Reading a nanobody's interface with a DUF4145 domain, one mutation at a time

The target is a DUF4145 domain-containing protein from Gammaproteobacteria: MYFSKTELAIIQIERAIDLFIDERDFVSTLTLAGAAEEMLGNILHANGMENILAELHPWFQEKYDSDASFGQFARKANEIRNELKHGHSFPDLEHKVEVSEPLAAQMLMRALVNYKNFDLEPTVKMWKFVSWLKEREEEIFSNW
The binder is a nanobody, and this is its starting sequence: EVQLVESGGGLVQAGGSLRLSCVASGITIKNAAMAWYRQPPGNERDWVATIARRGTDYADSVKGRFTVSRDNAKNTLYLQMNSLEPEDTATYYCWDIKRDIWGQGTLVTVSS

Folding the sequences together gives this model.
């Protein structure tokens, strides 16, 4: 079967939302939302459009490290997602990676901002997650 | 100037039906992402249903019994509630998700 990048993004984001809300499977949420966020973000960048990481970089500099390069910021912002996909940094099966509800919710939000930056129509399931997030913003972003 | 006003709540016997209305003024709700939430007495607000430009979604607890719809000519969102159970007792709110506008709520009491 053949899928457009739009169709792939919708499939991955909606499944990630179901896993997040219905099953509280934050590992699988991070994997799927992270894939969609990265794919959409790379396409935005290749087309001269701003992606969520570019939007967040100045905020990170202002709040945490005024000298942080985009590369330094992006590495930190993607650390957990990269650990779920690659084994490079700590090539040891016993190495532990922290995964949490706020981290999964934040990655879903990042994927949705990239999706919205293409002016694509949000699905009803995407709006369900947005409503969930609005009710819990303080909790989800308390360590941000 | 922008308001959402719910109505249609009341006392109903288990197994009964009610239709809630949410009338919007100062905005047009055609194509808007809207939701119904409910707050049972002494509990947190729970999601009930969402309607967007294309599609609807429901909480598992109400799926098959409740239907969200809208009438663009009347600028009104509806929640048709069938096969009501005592657990459906709550104050029901409509919400314009993007604009972050809530109605004041309408109380539904389902007696056994």
């Amino acid at each position: 079967m053949y899928f457009s990048k739009t169709e792939l993004a919708i499939i991955q984001i909606e499944r990630a939302i179901d896993l997040f809300i219905d099953e509280r499977d934050f590992v699988s949420t991070l994997t799927l939302a992270g894939a969609a966020e990265e794919m959409l973000g790379n396409i935005l960048h290749a087309n001269g459009m701003e992606n969520i990481l570019a939007e967040l970089h100045p905020w990170f500099q202002e709040k945490y490290d005024s000298d942080a390069s985009f590369g330094q910021f992006a590495r930190k912002a993607n650390e957990i997602r990269n650990e779920l996909k690659h084994g490079h940094s700590f090539p040891d099966l016993e190495h532990k990676v922290e995964v949490s509800e706020p981290l999964a919710a934040q990655m879903l939000m990042r994927a949705l901002v990239n999706y919205k930056n293409f002016d694509l129509e949000p699905t009803v399931k995407m709006w369900k997650f947005v409503s969930w997030l609005k009710e819990r913003e303080e909790e989800i972003f308390s360590n941000w | 100037e922008v308001q959402l006003v719910e109505s249609g709540g009341g006392l109903v016997q288990a197994g009964g039906s009610l239709r809630l209305s949410c009338v919007a003024s100062g905005i047009t709700i055609k194509n808007a992402a809207m939701a119904w939430y409910r707050q049972p007495p002494g509990n947190e607000r729970d999601w009930v249903a969402t309607i967007a430009r294309r599609g609807t979604d429901y909480a598992d607890s109400v799926k098959g019994r409740f239907t969200v719809s809208r009438d663009n000519a009347k600028n009104t969102l509806y929640l048709q509630m069938n096969s009501l159970e005592p657990e459906d007792t709550a104050t029901y709110y409509c919400w314009d998700i993007k604009r972050d506008i809530w109605g004041q709520g309408t109380l539904v009491t389902v007696s056994s």

Residues are numbered sequentially along each chain, so the nanobody positions don't follow an antibody numbering scheme. Every structure and every outcome described here is computed, and none has been measured in the lab.

The modelled site on the target is mostly helical. Val124, Lys125, Trp127, Lys128, Val130, Ser131 and Lys134 supply much of the surface, with Asp22 on another helical stretch and Glu121 and Glu135 in loops. It is a mixed patch: some greasy side chains, several lysines and a few acids.

In the starting model, the nanobody's CDR2 covers one end of this patch. Thr50 and Ala52 rest on the target's Val124, Arg53 pairs with Glu121, and Asp57 touches Val124 while forming a salt bridge with Lys128. CDR3 covers the other end, where Trp95 sits against Ser131 and Lys134, Ile97 meets Trp127 and Ser131, and Lys98 lies on Trp127. Ala33 in CDR1 also touches Trp127. Two framework residues join in: Tyr37 hydrogen-bonds with Ser131, and Trp47 contacts Lys128.

Each mutant below is compared with the current lead, which at first is the starting design. When a mutant replaces the lead, its mutations are carried forward.

Q: Evaluate the effect of D57W, in CDR2, on the affinity of the binder for the target.
A: Predicted affinity decreases sharply, and the lead is unchanged. Asp57 touches Val124 and forms a salt bridge with the target's Lys128. With Trp57 the model no longer places the nanobody with confidence, so no new contacts can be read. The likely reason is that tryptophan is bulky and has no negative charge to offer the lysine.

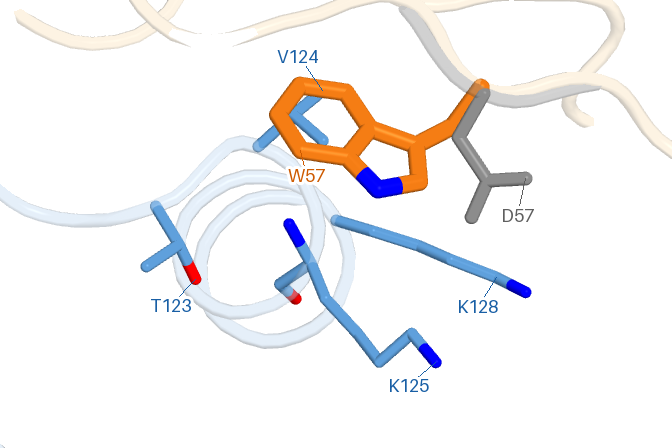
Close-up of D57W laid onto the earlier pose, with the old side chain in gray, the new one in orange and target residues including Val124 and Lys128 in blue. These views use one predicted model apiece and draw its polar contacts as dashes; a bond that most other predictions lack is treated as absent in the text.

Q: Could A33S/T50K/D57P weaken the interaction with the target?
A: Yes, it is predicted to weaken it greatly, so the lead stays. Ala33 rests on Trp127, Thr50 on Val124, and Asp57 on Val124 and Lys128. No reliable placement survives the triple change. Losing the acid at 57 while adding a lysine at 50, near a lysine-bearing surface, may well hurt, but the three mutations came together and their shares can't be separated.

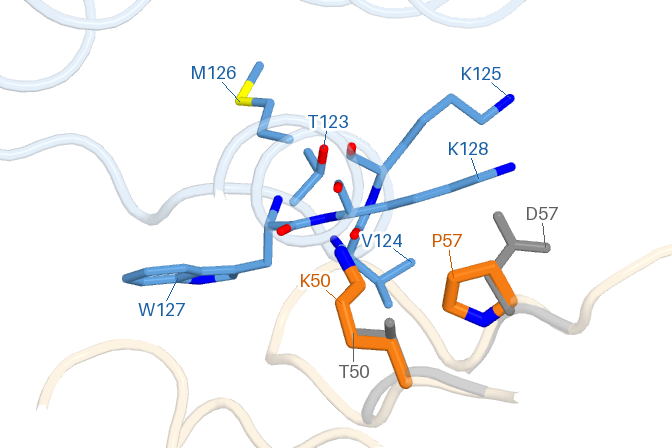
Close-up of T50K and D57P laid onto the earlier pose, near the target's Val124, Trp127 and Lys128.

Q: Could I97P, in CDR3, give the binder a tighter hold on the target?
A: No, a much looser hold is predicted, and the lead is kept. Ile97 lies against the target's Trp127 and Ser131. With proline there, the modelled binding mode is lost. Proline restricts the backbone, which may keep the loop from taking the shape it had.

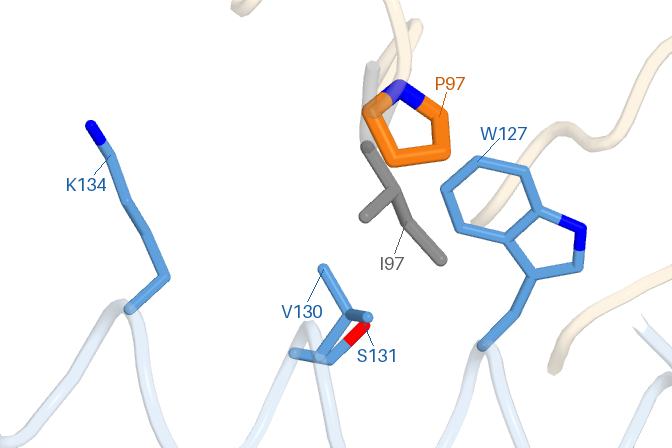
Close-up of I97P beside the target's Trp127, Val130, Ser131 and Lys134.

Q: Evaluate the effect of A52G, in CDR2, on the affinity of the binder for the target.
A: A large decrease in affinity is predicted, and the lead does not change. Ala52 makes a small greasy contact with the target's Val124. Glycine has no side chain to make it, and the model can't settle on a pose. The missing methyl group, perhaps along with a more flexible loop, is a plausible cause.

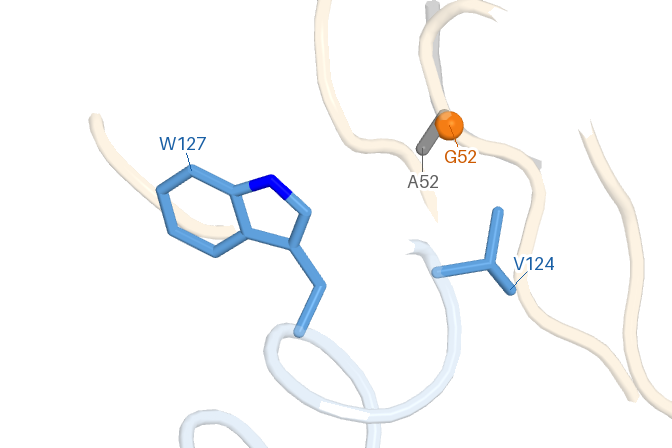
Close-up of A52G next to the target's Val124 and Trp127.

Q: Could T50N/G55A/D100E weaken the interaction with the target?
A: Yes, very likely and by a wide margin, according to the prediction, so the lead holds. Thr50 in CDR2 rests on Val124, Gly55 grazes the same valine, and Asp100 in CDR3 lies near Lys134. All these contacts become uncertain. Each change is modest in size, the contacts don't show which one matters, and no single mutation can be blamed.

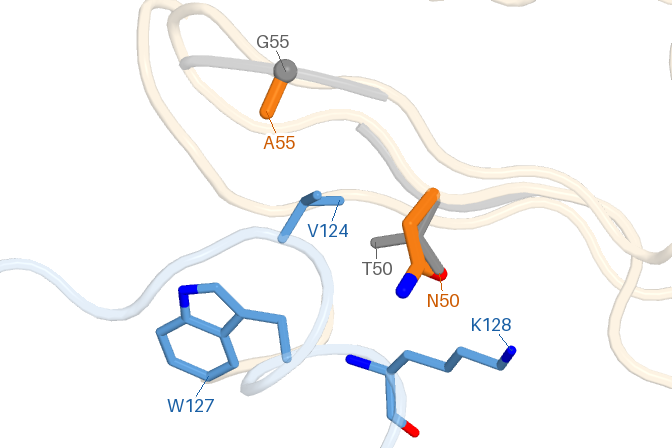
Close-up of T50N and G55A laid onto the earlier pose, near the target's Val124, Trp127 and Lys128.

Q: Could A52D give the binder a tighter hold on the target?
A: No, the predicted hold is far looser, and the lead stays put. This is the position where alanine touches Val124. Aspartate is larger, polar and charged, and the model finds no dependable pose with it. A charged group is probably a poor partner for a greasy valine.

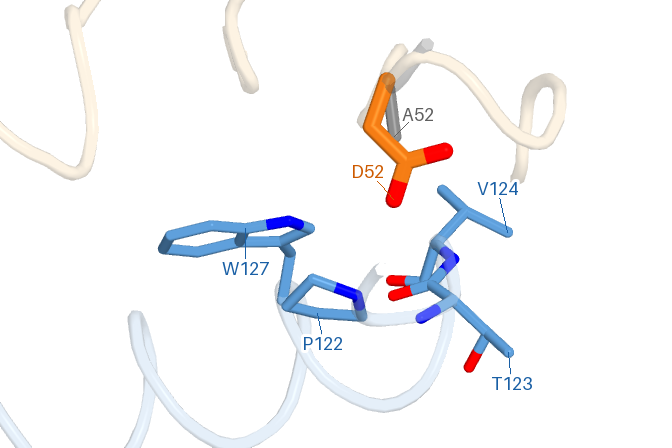
Close-up of A52D laid onto the earlier pose, with the target's Pro122, Thr123, Val124 and Trp127.

Q: Evaluate the effect of D57E on the affinity of the binder for the target.
A: Affinity is predicted to increase, and D57E becomes part of the new lead. Glu57 keeps the salt bridge with Lys128 and the contact with Val124, and now also lies along Lys128. Elsewhere, Tyr37 gains contact with Ser131 and Glu135, and Thr50 with Trp127. Glutamate has the same charge as aspartate on a longer side chain, which probably lets it cover more of the lysine.

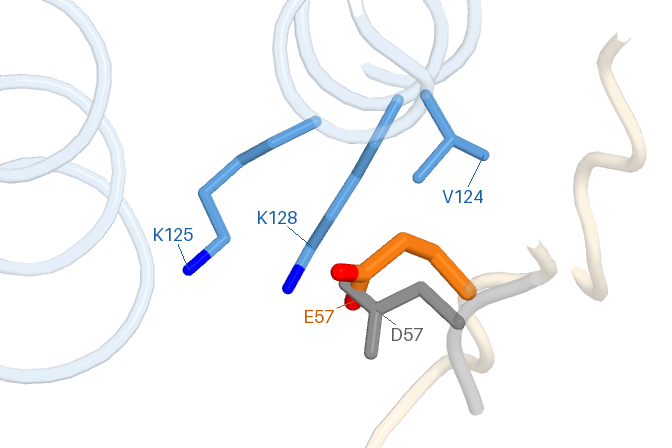
Close-up of D57E with the target's Val124, Lys125 and Lys128.

Q: Could R54H/T56I/I97A weaken the interaction with the target?
A: Unlikely; the model expects it to strengthen, and all three mutations are carried forward. In CDR2, Arg54 only grazes Val124, and His54 makes no steady contact. Position 56 touches Val124 lightly both before and after. In CDR3, Ala97 keeps the contact with Trp127 that Ile97 had. The listed contacts don't explain the gain, and the three mutations can't be credited separately.

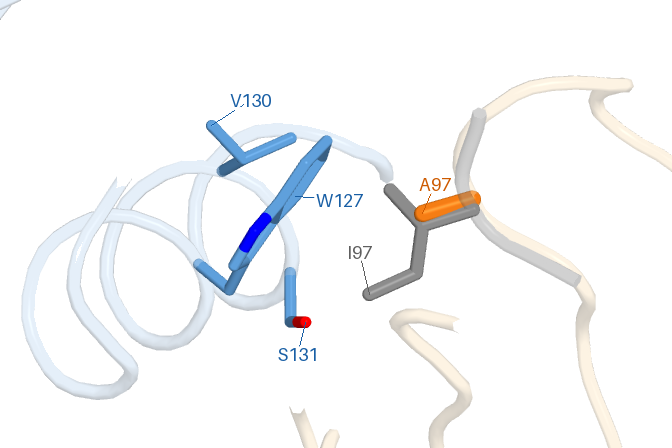
Close-up of I97A near the target's Trp127, Val130 and Ser131.

Q: Could W95Y, in CDR3, give the binder a tighter hold on the target?
A: No, a much looser hold is predicted, and the lead remains. Trp95 sits against the target's Ser131 and Lys134. Tyrosine is also aromatic, yet the confident pose disappears. Tyrosine's smaller ring system probably covers less of this surface, so being aromatic does not seem to be enough.

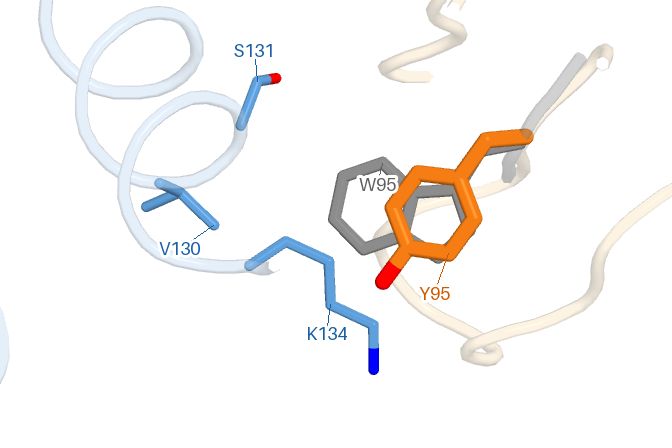
Close-up of W95Y laid onto the earlier pose, beside the target's Val130, Ser131 and Lys134.

Q: Evaluate the effect of A35Y/I56Y/W95Y on the affinity of the binder for the target.
A: Affinity is predicted to fall steeply, leaving the lead as it was. Ala35 lightly touches Ser131, Ile56 lightly touches Val124, and Trp95 covers Ser131 and Lys134. None of these contacts can be placed reliably in the mutant. W95Y alone is already predicted to be very costly, so it may account for much of the loss; what the other two tyrosines add is unknown.

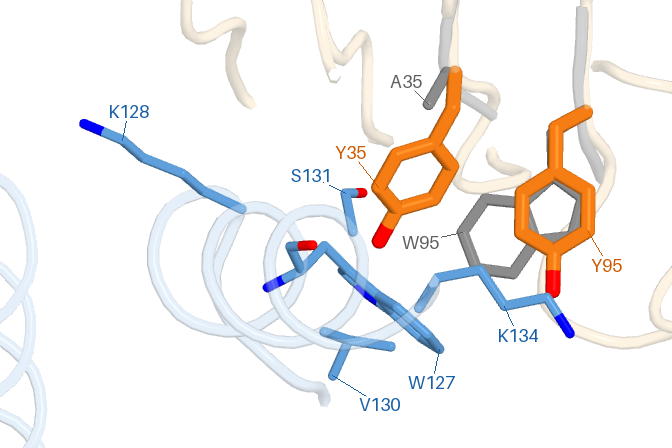
Close-up of W95Y and A35Y laid onto the earlier pose, around the target's Trp127, Ser131 and Lys134.

Q: Could I56F, in CDR2, weaken the interaction with the target?
A: Unlikely; predicted binding stays about the same, and the lead keeps Ile56. Phenylalanine grazes Val124 just as isoleucine does. Around it, Arg53 gains contact with Glu121 while Thr50 loses contact with Lys128. With such a light touch at 56, swapping one greasy side chain for another probably matters little.

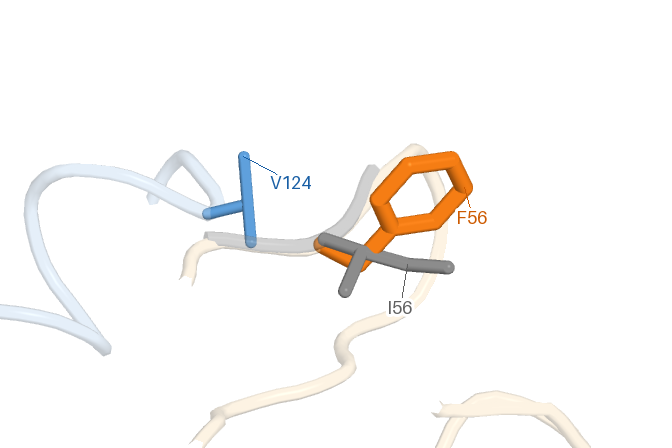
Close-up of I56F beside the target's Val124.

Q: Could T28I/A52P/E57D give the binder a tighter hold on the target?
A: No, a far looser hold is expected from the model, and the lead is retained. Thr28 in CDR1 has no steady contact with the target. Ala52 now touches both Val124 and Trp127, and Glu57 holds Lys128. The mutant has no trustworthy pose. Proline at 52 could disturb the CDR2 backbone, and E57D shortens the acid, but the combination doesn't show which change does the damage.

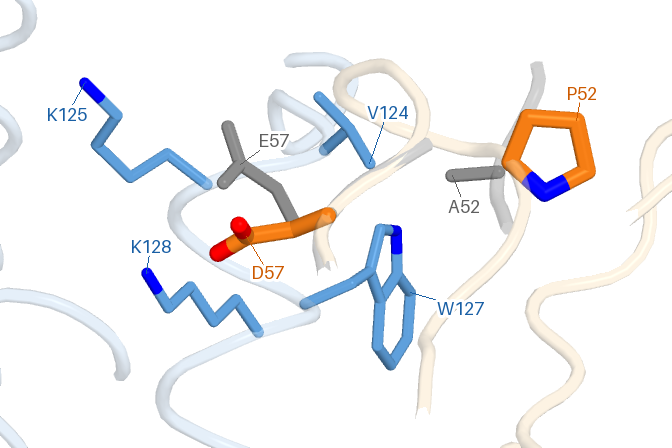
Close-up of E57D and A52P laid onto the earlier pose, with the target's Val124, Trp127 and Lys128.

Q: Evaluate the effect of G55F, in CDR2, on the affinity of the binder for the target.
A: Predicted affinity drops heavily, and the lead is not replaced. Gly55 only brushes against Val124. Putting a large aromatic ring there costs the model its confident pose. The likeliest reason is size, with too little room for a big side chain where glycine sits close to the target.

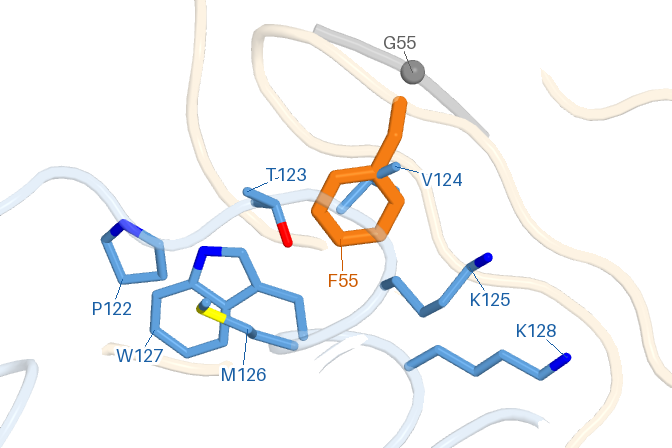
Close-up of G55F laid onto the earlier pose, near the target's Pro122, Val124 and Trp127.

Q: Could K98E, in CDR3, weaken the interaction with the target?
A: Unlikely; it is predicted to strengthen it, and Glu98 joins the lead. Both lysine and glutamate lie against the target's Trp127, so the contacts themselves don't explain the gain. The swap does reverse the charge from positive to negative, which may suit a site with several lysines.

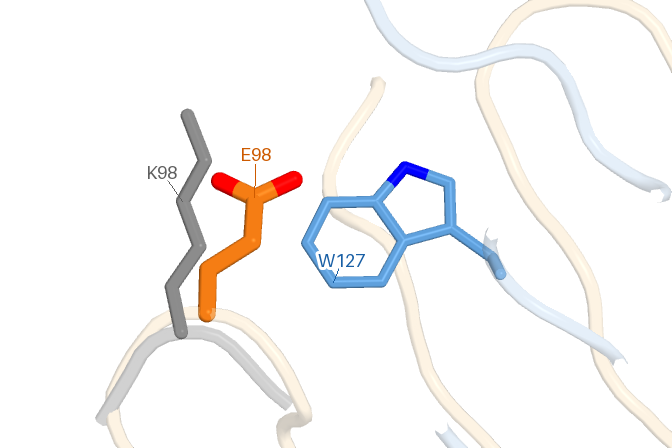
Close-up of K98E against the target's Trp127.

Q: Could G55N/E57Q/E98F give the binder a tighter hold on the target?
A: No, the hold is predicted to be much looser, and the lead carries on. Gly55 grazes Val124, Glu57 touches Val124, Lys125 and Lys128 and forms a salt bridge with Lys128, and Glu98 lies on Trp127. The mutant's pose is uncertain throughout. Two of the three mutations remove a negative charge, including the one paired with Lys128, which may contribute, though their effects aren't separated.

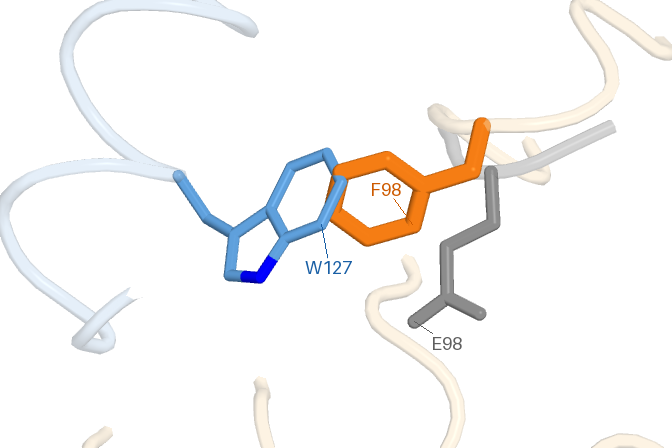
Close-up of E98F laid onto the earlier pose, beside the target's Trp127.

Q: Evaluate the effect of T50N/G55D/I56K on the affinity of the binder for the target.
A: A severe decrease in affinity is predicted, and the lead stands. Thr50 touches Trp127 and Lys128 and hydrogen-bonds with Ser131, while Gly55 and Ile56 both lightly touch Val124. No firm pose remains. Placing charged groups at 55 and 56, beside a valine, is a plausible problem, but the three mutations can't be told apart.

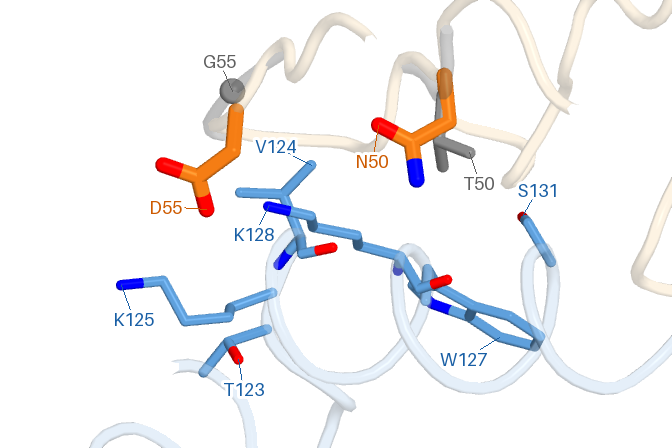
Close-up of T50N and G55D laid onto the earlier pose, with the target's Val124, Trp127, Lys128 and Ser131.

The best design overall is therefore the lead carrying D57E, R54H, T56I, I97A and K98E, predicted to bind far better than the starting nanobody: EVQLVESGGGLVQAGGSLRLSCVASGITIKNAAMAWYRQPPGNERDWVATIARHGIEYADSVKGRFTVSRDNAKNTLYLQMNSLEPEDTATYYCWDAERDIWGQGTLVTVSS

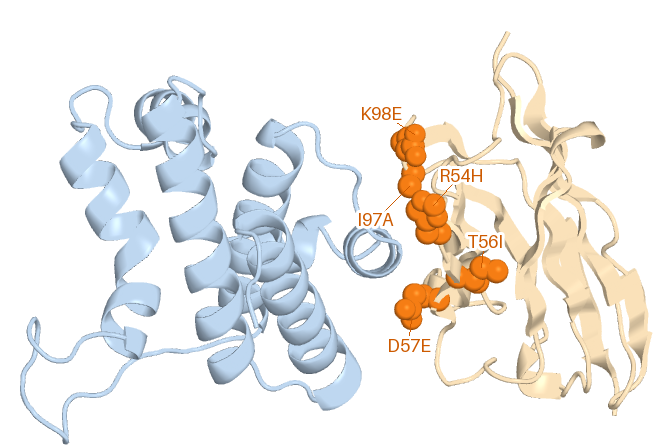
The whole final complex, with the target in pale blue, the nanobody in pale orange and the side chains that differ from the start as orange spheres.

What does this target want from a binder? The predictions favor an acid at position 57 facing Lys128. Glutamate does better than aspartate, tryptophan alone is very costly, and proline and glutamine appear only in losing combinations. Position 52 favors alanine, small and greasy against Val124 and Trp127; glycine and aspartate each fail alone, and proline fails in company.

In CDR3, position 95 favors tryptophan over Ser131 and Lys134, and even tyrosine looks too little. Position 97 accepts alanine against Trp127, while proline is best avoided. Position 98 favors glutamate over lysine, though the contacts leave the reason open.

Position 55 favors glycine. Phenylalanine fails there alone, while alanine, asparagine and aspartate have been tried only alongside other changes. Position 56 tolerates isoleucine or phenylalanine about equally. Threonine at 50 is worth keeping for its contacts with Trp127, Lys128 and Ser131, although its replacements were never tested alone.

Finally, the model pairs Arg53 with Glu121, Arg45 with Glu135 and Asp100 with Lys134. The two arginines were never varied, so their value is inferred from contacts only. The overall pattern is opposite charges facing the target's lysines and acids, a broad tryptophan at 95, and small side chains where CDR2 runs close to Val124.